# Antibody substitutions against phosphocarrier protein HPr

A single histidine gives HPr its character, carrying the phosphoryl group that drives bacterial sugar uptake. Our target is an HPr from the Terrabacteria group, and our binder is an antibody Fv with chains VH and VL. All structures and binding outcomes here come from evaluating computer-modelled interfaces, not from measurement.

Target: MYVRQTLLKNASGLHARPASELVARAKGFSSQVLIRNADKPDTQPVNAKSIVRLLSVGLSAGTTVEISADGPDEQEAVTQLITLIDSGFGEE

Starting design: VH: QVQLVQSGAEVKKPGASVKVSCKGSGYTFTKYAIHWVRQAPGQRLEWIGEIFPEYGIKKYNQKFKGRVTLTVDISASTAYMELSSLRSEDTAVYYCARDIILIGFDIWGQGTLVTVSS VL: DVVMTQSPLSLPVTPGEPASISCRSSQSLLEYEGFSFLNWYLQKPGQSPQLLIYGASNRASGVPDRFSGSGSGTDFTLKISRVEAEDVGVYYCMQNQDDRLTFGQGTKVEIK

Computed backbone of the complex, before any changes:
Amino acid sequence: MYVRQTLLKNASGLHARPASELVARAKGFSSQVLIRNADKPDTQPVNAKSIVRLLSVGLSAGTTVEISADGPDEQEAVTQLITLIDSGFGEE
Amino acid sequence: QVQLVQSGAEVKKPGASVKVSCKGSGYTFTKYAIHWVRQAPGQRLEWIGEIFPEYGIKKYNQKFKGRVTLTVDISASTAYMELSSLRSEDTAVYYCARDIILIGFDIWGQGTLVTVSS
Amino acid sequence: DVVMTQSPLSLPVTPGEPASISCRSSQSLLEYEGFSFLNWYLQKPGQSPQLLIYGASNRASGVPDRFSGSGSGTDFTLKISRVEAEDVGVYYCMQNQDDRLTFGQGTKVEIK
């Protein structure tokens, strides 16, 4: 299992188009990929490959997100998803 | 512009296999899933499965699991659907479509008629 | 599977008049911020399907404003305010939640 955190800096956070881009990228990996709001320690991670589950978390700008993956491509999955988030989805 | 172009019509005998191609152009092929949908004569549209081109990650309708194989050739921007152990009820037009999450199937291939007859 | 049921299955119309198509799901479709995972497609004679409506009520790019979608939960409606000759074809609803995608039976719209 491989785990990393990053700050959501883009204006929309992970809503609408940014969320759809993240989910589309996550679905391209064979590992299980989970995401959670690290600022809310009482929440459980959700499947990052599910647009419905991802949107239900409410990951707004200024939130620290945690991405974890478990599987044969876990390091590549987390690294690429963190890089995508850090790119700002073209909103900065 | 953005398009999906499928291979031509096929006539097969029961028990054979068919492989339909779907070439994408005008967009970044690896950014979007390709879905496969079929339509038998006079029947509703039926979802077969999806493939995410970058790593070839697939999800199948359980009805077709074991008979259908989805693959991609990224260098050719081409997706493939292979259906084995063909039966007469597999006679249909087979479509590929690009999926945009939250929107749906915005671009469809022209369809490939597969006829299974003895 | 989520079963999608359309009515009517055949809809003869007079040009210039309104048309309405119903789509019902066997389970309540998930709704997120007013967005239901329900699409409408039109398949014109001899053509591939084309996207009309996504998220139950959003018109796809290039779709005329005479088409509108509404509904939530289990009941969805597509309306055509004034039918034109080019609107003939088979209309399908589809649920596109994260599970297996399913289509309605189709509604054949034709000029009488």
């Amino acid at each position: 299992m491989y785990v990393r955190q990053t700050l959501l800096k883009n204006a929309s956070g992970l809503h609408a188009r940014p969320a759809s881009e993240l989910v589309a990228r996550a679905k391209g990996f064979s590992s299980q990929v989970l995401i959670r709001n690290a600022d809310k320690p009482d929440t459980q991670p959700v499947n990052a490959k599910s647009i419905v589950r991802l949107l239900s978390v409410g990951l707004s700008a200024g939130t620290t997100v945690e991405i974890s993956a478990d599987g044969p491509d876990e390091q590549e999955a987390v690294t690429q998803l963190i890089t995508l988030i850090d790119s700002g989805f073209g909103e900065e | 512009q953005v398009q999906l172009v499928q291979s031509g019509a096929e006539v097969k005998k029961p028990g054979a296999s068919v492989k339909v191609s779907c070439k994408g152009s005008g967009y970044t092929f690896t950014k979007y899933a390709i879905h496969w949908v079929r339509q038998a004569p006079g029947q509703r549209l039926e979802w077969i499965g999806e493939i995410f081109p970058e790593y070839g990650i697939k999800k199948y309708n359980q009805k077709f699991k074991g008979r259908v194989t989805l693959t991609v050739d990224i260098s050719a921007s081409t997706a493939y659907m292979e259906l084995s152990s063909l039966r007469s009820e597999d006679t249909a037009v087979y479509y590929c479509a690009r999926d945009i999450i939250l929107i749906g199937f915005d671009i469809w291939g022209q369809g490939t008629l597969v006829t299974v007859s003895s | 599977d989520v079963v999608m049921t359309q009515s009517p299955l055949s809809l003869p119309v007079t040009p210039g008049e309104p048309a309405s198509i119903s789509c019902r799901s066997s389970q309540s479709l998930l709704e997120y911020e007013g967005f239901s995972f329900l699409n409408w497609y039109l398949q014109k004679p001899g053509q591939s399907p084309q996207l009309l409506i996504y998220g139950a009520s959003n018109r796809a790019s290039g779709v005329p404003d005479r088409f509108s979608g509404s509904g939530s939960g289990t009941d969805f409606t597509l309306k055509i305010s004034r039918v034109e000759a080019e609107d003939v074809g088979v209309y399908y609803c589809m649920q596109n939640q994260d599970d297996r995608l399913t289509f309605g039976q189709g509604t054949k719209v034709e000029i009488k």

Numbering runs sequentially along each chain and follows no antibody scheme. Each variant is built from, and compared with, the incumbent, the best design so far.

## VH Ile101Leu

VH Ile101Leu, in CDR-H3, is predicted to impair binding. The substitution keeps the side chain's size and hydrophobicity but moves its branch point. Neither the start nor this variant has a reliable placement on HPr, so contacts cannot explain the result.

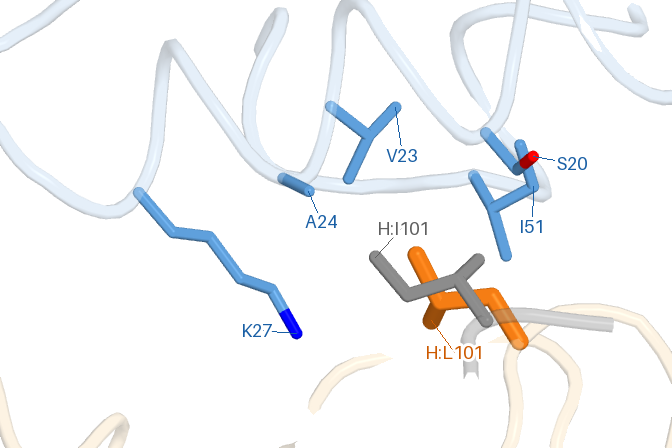
VH Ile101Leu, with the old side chain in gray, the new in orange, and target Ser20, Val23, Ala24, Lys27 and Ile51 in blue. Only one of the repeated predictions is pictured each time, with dashes for its possible hydrogen bonds; only those that persist from model to model count as bonds in the text.

## VH Tyr55Leu

With VH Tyr55Leu, the Fv is predicted to bind more weakly. CDR-H2 trades an aromatic ring and its hydroxyl for a smaller aliphatic group. The pose remains uncertain, leaving the cause open.

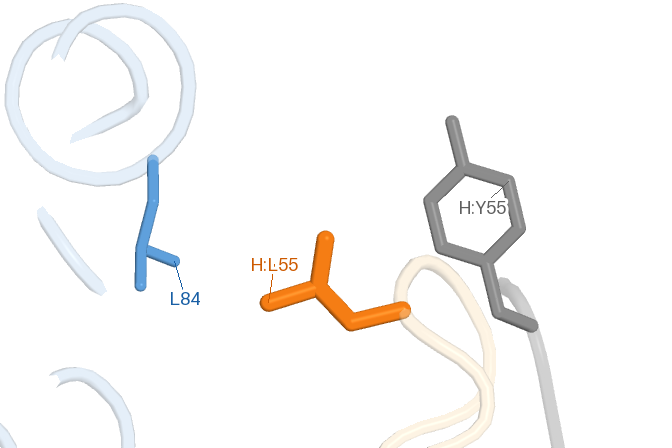
VH Tyr55Leu near target Leu84, with the old binder laid onto the new pose.

## VL Tyr32Met/Asp98Gln

VL Tyr32Met/Asp98Gln is predicted to impair binding. CDR-L1 loses a ring and CDR-L3 a negative charge. Without a dependable pose or separate tests, we cannot divide the blame.

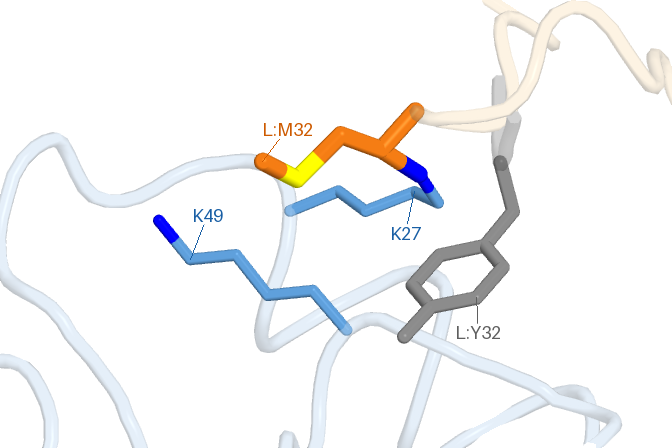
VL Tyr32Met near target Lys27 and Lys49, with the old binder superposed on the new pose.

## VH Phe52Glu

The VH Phe52Glu variant is predicted to bind more weakly. A hydrophobic ring in CDR-H2 becomes a carboxylate, which is generally costly to bury, although the model is too uncertain to show whether burial occurs.

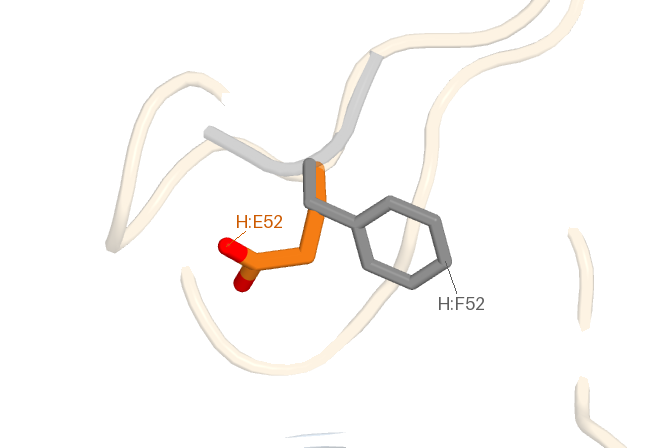
VH Phe52Glu, with the old binder laid onto the new pose and no target residue close enough to draw.

## VL Asp98Asn

VL Asp98Asn is predicted to impair binding. Asparagine nearly preserves the shape of this CDR-L3 residue while removing its charge. The carboxylate may therefore matter, but no trustworthy contacts are available for this comparison.

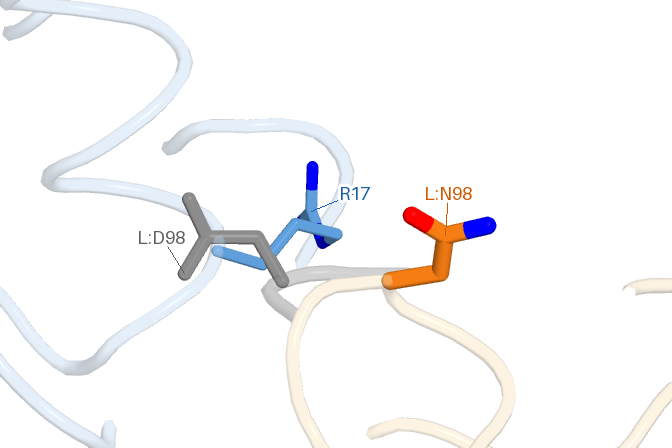
VL Asp98Asn near target Arg17, with the old binder overlaid on the new pose.

## VH Tyr55Leu/VL Phe37Asp

Combining VH Tyr55Leu with VL Phe37Asp gives a variant predicted to bind more weakly. The second substitution replaces a CDR-L1 ring with a short acid. Its contribution is unclear, since the first is unfavorable alone and the pose is unresolved.

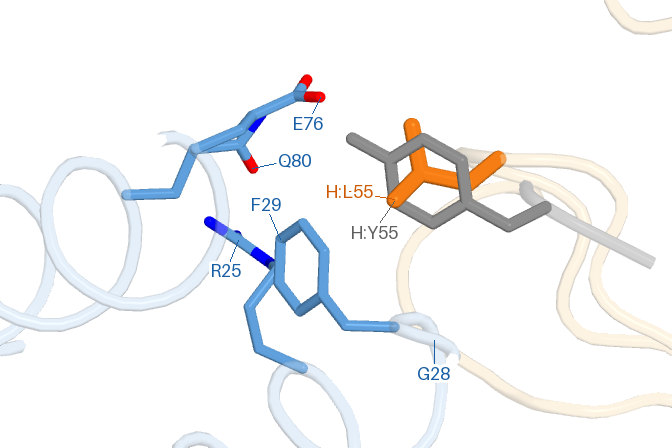
VH Tyr55Leu with target Arg25, Gly28, Phe29, Glu76 and Gln80.

## VH Tyr55Trp/VL Tyr32Asn

Together, VH Tyr55Trp and VL Tyr32Asn are predicted to impair binding. One tyrosine becomes a larger aromatic, the other a small amide. Again, no settled pose explains the effect.

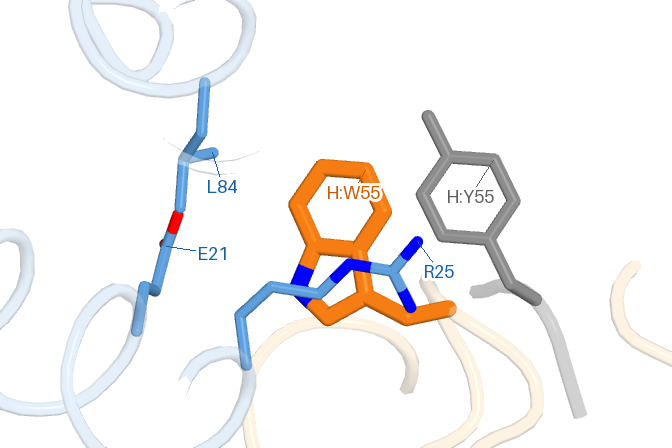
VH Tyr55Trp near target Glu21, Arg25 and Leu84, with the old binder laid onto the new pose.

## VH Lys31Ile/Ile101Ala

VH Lys31Ile/Ile101Ala is predicted to bind more weakly than the start, which is still the incumbent. CDR-H1 loses a positive charge and CDR-H3 loses hydrophobic bulk. With the placement uncertain, either could be responsible.

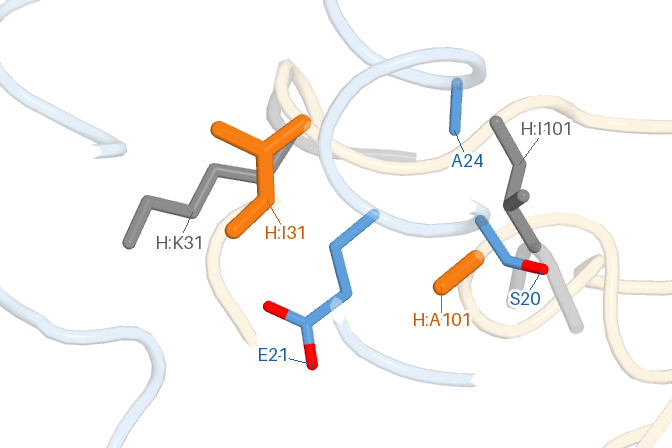
VH Lys31Ile/Ile101Ala with target Ser20, Glu21 and Ala24, the old binder superposed on the new pose.

## VL Leu30Phe

VL Leu30Phe, in CDR-L1, is predicted to improve binding greatly. The leucine design has no reliable placement, whereas this variant adopts a defined one, with VL Phe30 resting against target Val52, Leu55 and Ser56. The broader ring plausibly covers this largely hydrophobic helical surface better and helps anchor the Fv. This variant becomes the incumbent.

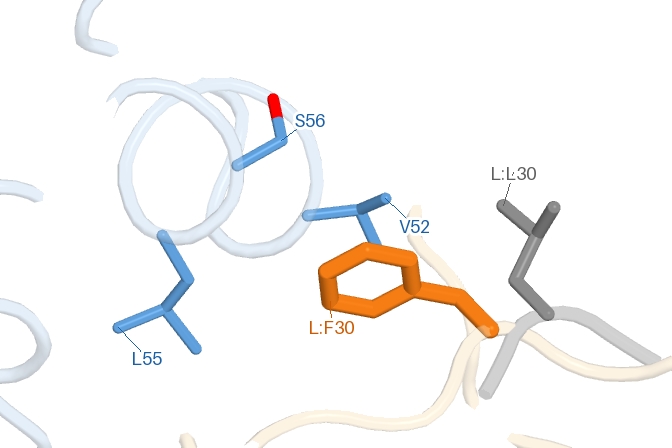
VL Leu30Phe with target Val52, Leu55 and Ser56.

## VL Asp98Leu

VL Asp98Leu is predicted to bind far more weakly. In the incumbent, this CDR-L3 aspartate lies against target Ser50 and Val52, and hydrogen-bonds to Ser50 and the backbone of Ile51 and Val52. A carboxylate suits the start of a helix, where backbone NH groups lack partners. Leucine cannot accept hydrogen bonds, which may explain why the defined pose disappears.

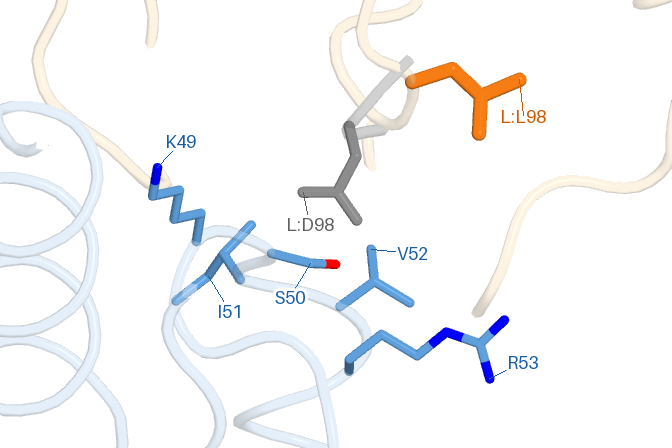
VL Asp98Leu with target Lys49, Ser50, Ile51, Val52 and Arg53.

## VL Tyr32Gln/Phe37Gln

The CDR-L1 pair VL Tyr32Gln/Phe37Gln is predicted to impair binding severely. In the incumbent, VL Tyr32 hydrogen-bonds to target His15 and touches both His15 and Leu55, while VL Phe37 covers target Ile51 and Val52. With two glutamines, the placement becomes unreliable. Flexible polar amides probably suit this hydrophobic patch poorly, though neither substitution is isolated.

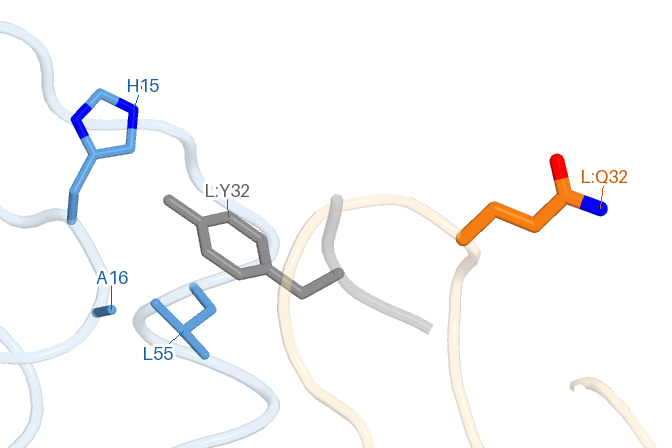
VL Tyr32Gln with target His15, Ala16 and Leu55, the variant laid onto the earlier design's pose.

## VH Tyr55Gly/VL Asp99Glu

The VH Tyr55Gly/VL Asp99Glu variant is predicted to bind more tightly. In CDR-H2, the tyrosine's contact with target Phe29 gives way to a main-chain hydrogen bond between VH Gly55 and target Gly28. VH Phe52 also gains contact with target Gly28, and VH Ile101 with target Lys27.

Glycine may allow a closer approach than leucine or tryptophan would, although those were tried in a different background. VL residue 99, in CDR-L3, makes no persistent target contact in either form, but an indirect contribution remains possible. Both substitutions are carried forward.

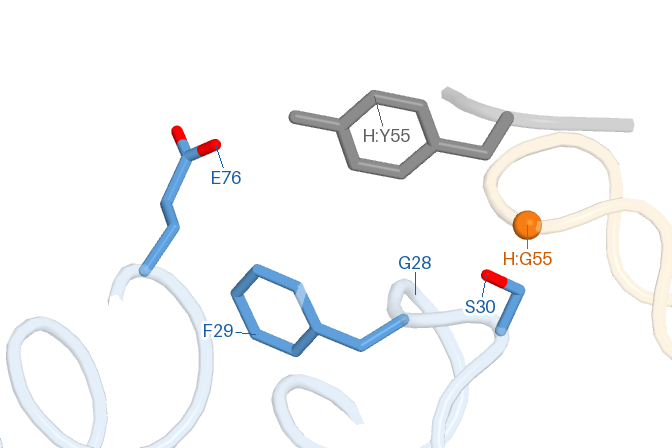
VH Tyr55Gly with target Gly28, Phe29, Ser30 and Glu76.

## VL Tyr32Arg

VL Tyr32Arg is predicted to impair binding, so the tyrosine stays. Its packing against target His15 and Leu55 is exchanged for an arginine hydrogen bond to the Leu55 backbone, and nearby VL Phe30 loses contact with target Ser56. The new bond apparently fails to repay the lost aromatic packing.

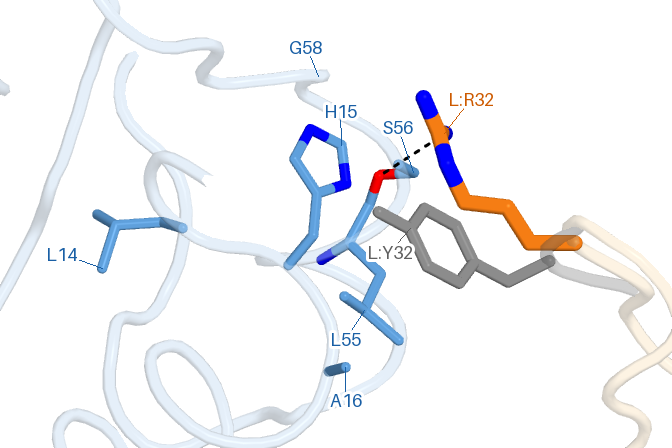
VL Tyr32Arg with target Leu14, His15, Ala16, Leu55, Ser56 and Gly58.

## VH Lys58Pro/Leu102Met

With VH Lys58Pro/Leu102Met, the Fv is predicted to bind more tightly. In CDR-H3, leucine contacts target Ala16, Ser20 and Ile51; methionine keeps Ala16 and Ile51 but exchanges Ser20 for Leu55. Its longer, flexible chain may fit the hydrophobic patch better.

Neither lysine nor proline at VH 58 holds a lasting target contact, yet neighboring VH Ile57 now meets target Ser30, so proline may be shaping CDR-H2. The credit belongs to the pair, and both enter the incumbent.

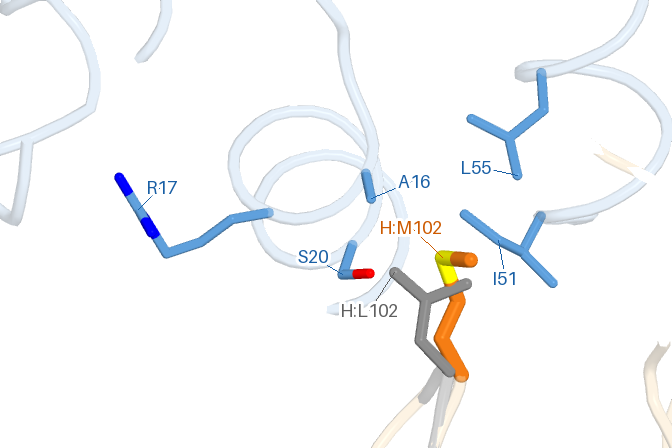
VH Leu102Met with target Ala16, Arg17, Ser20, Ile51 and Leu55.

## VH Lys59Tyr/VL Tyr32Phe

VH Lys59Tyr/VL Tyr32Phe is predicted to leave binding essentially unchanged, and the incumbent stands. In CDR-H2, the lysine has no stable target partner, whereas VH Tyr59 lies against target Lys27 and hydrogen-bonds to its backbone and to target Lys49. The ring at VL 32 keeps target Leu55 while trading Ala16 for His15.

Elsewhere, VH Ile57 gains target Gly28 and Phe29, and VL Glu33 gains target His15. However, VH Gly55 loses the backbone hydrogen bond that the incumbent makes with target Ser30, and VH Ile101 loses target Lys27. Gains and losses seem to cancel.

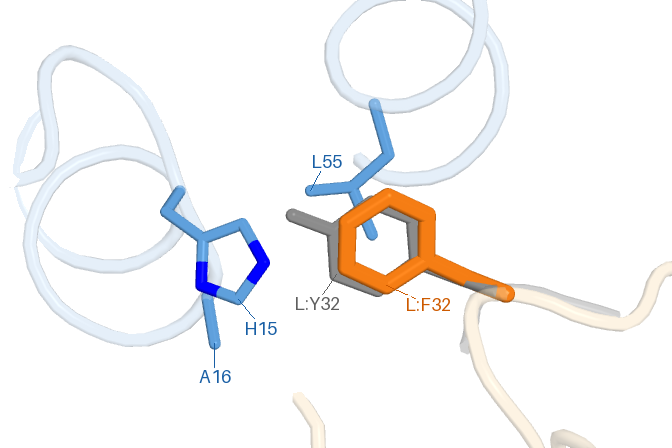
VL Tyr32Phe with target His15, Ala16 and Leu55.

## The resulting design

The best design combines VH Tyr55Gly/Lys58Pro/Leu102Met with VL Leu30Phe/Asp99Glu. It has a confidently modelled interface and is predicted to bind far more tightly than the start.

Final design: VH: QVQLVQSGAEVKKPGASVKVSCKGSGYTFTKYAIHWVRQAPGQRLEWIGEIFPEGGIPKYNQKFKGRVTLTVDISASTAYMELSSLRSEDTAVYYCARDIIMIGFDIWGQGTLVTVSS VL: DVVMTQSPLSLPVTPGEPASISCRSSQSLFEYEGFSFLNWYLQKPGQSPQLLIYGASNRASGVPDRFSGSGSGTDFTLKISRVEAEDVGVYYCMQNQDERLTFGQGTKVEIK

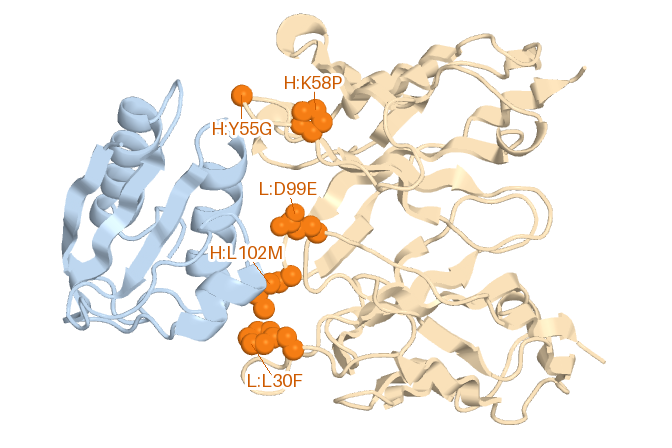
The final complex, with the target pale blue, the binder pale orange, and side chains that differ from the start as orange spheres.

## What HPr wants from a binder

The predictions favor hydrophobic coverage of target Ile51, Val52 and Leu55. Aromatic rings at VL 30, 32 and 37 supply it, with the clearest evidence for VL Phe30, and VH Ile101 and Met102 extend it toward the helix bearing target Ala16 and Ala24.

Around this patch, they favor well-placed acids: VL Asp98 hydrogen-bonds to target Ser50, and VH Glu50, never varied here, forms a salt bridge with target Lys27. In CDR-H2, the preferred arrangement sets VH Phe52 against target Ala24 and Lys27, while VH Ile57 and the backbone of VH Gly55 meet target Ser30.

The predictions argue against neutralizing VL Asp98, changing the branching of VH Ile101, or replacing the interface rings with charged or amide side chains. They also show no advantage in adding contacts at the expense of those already in place.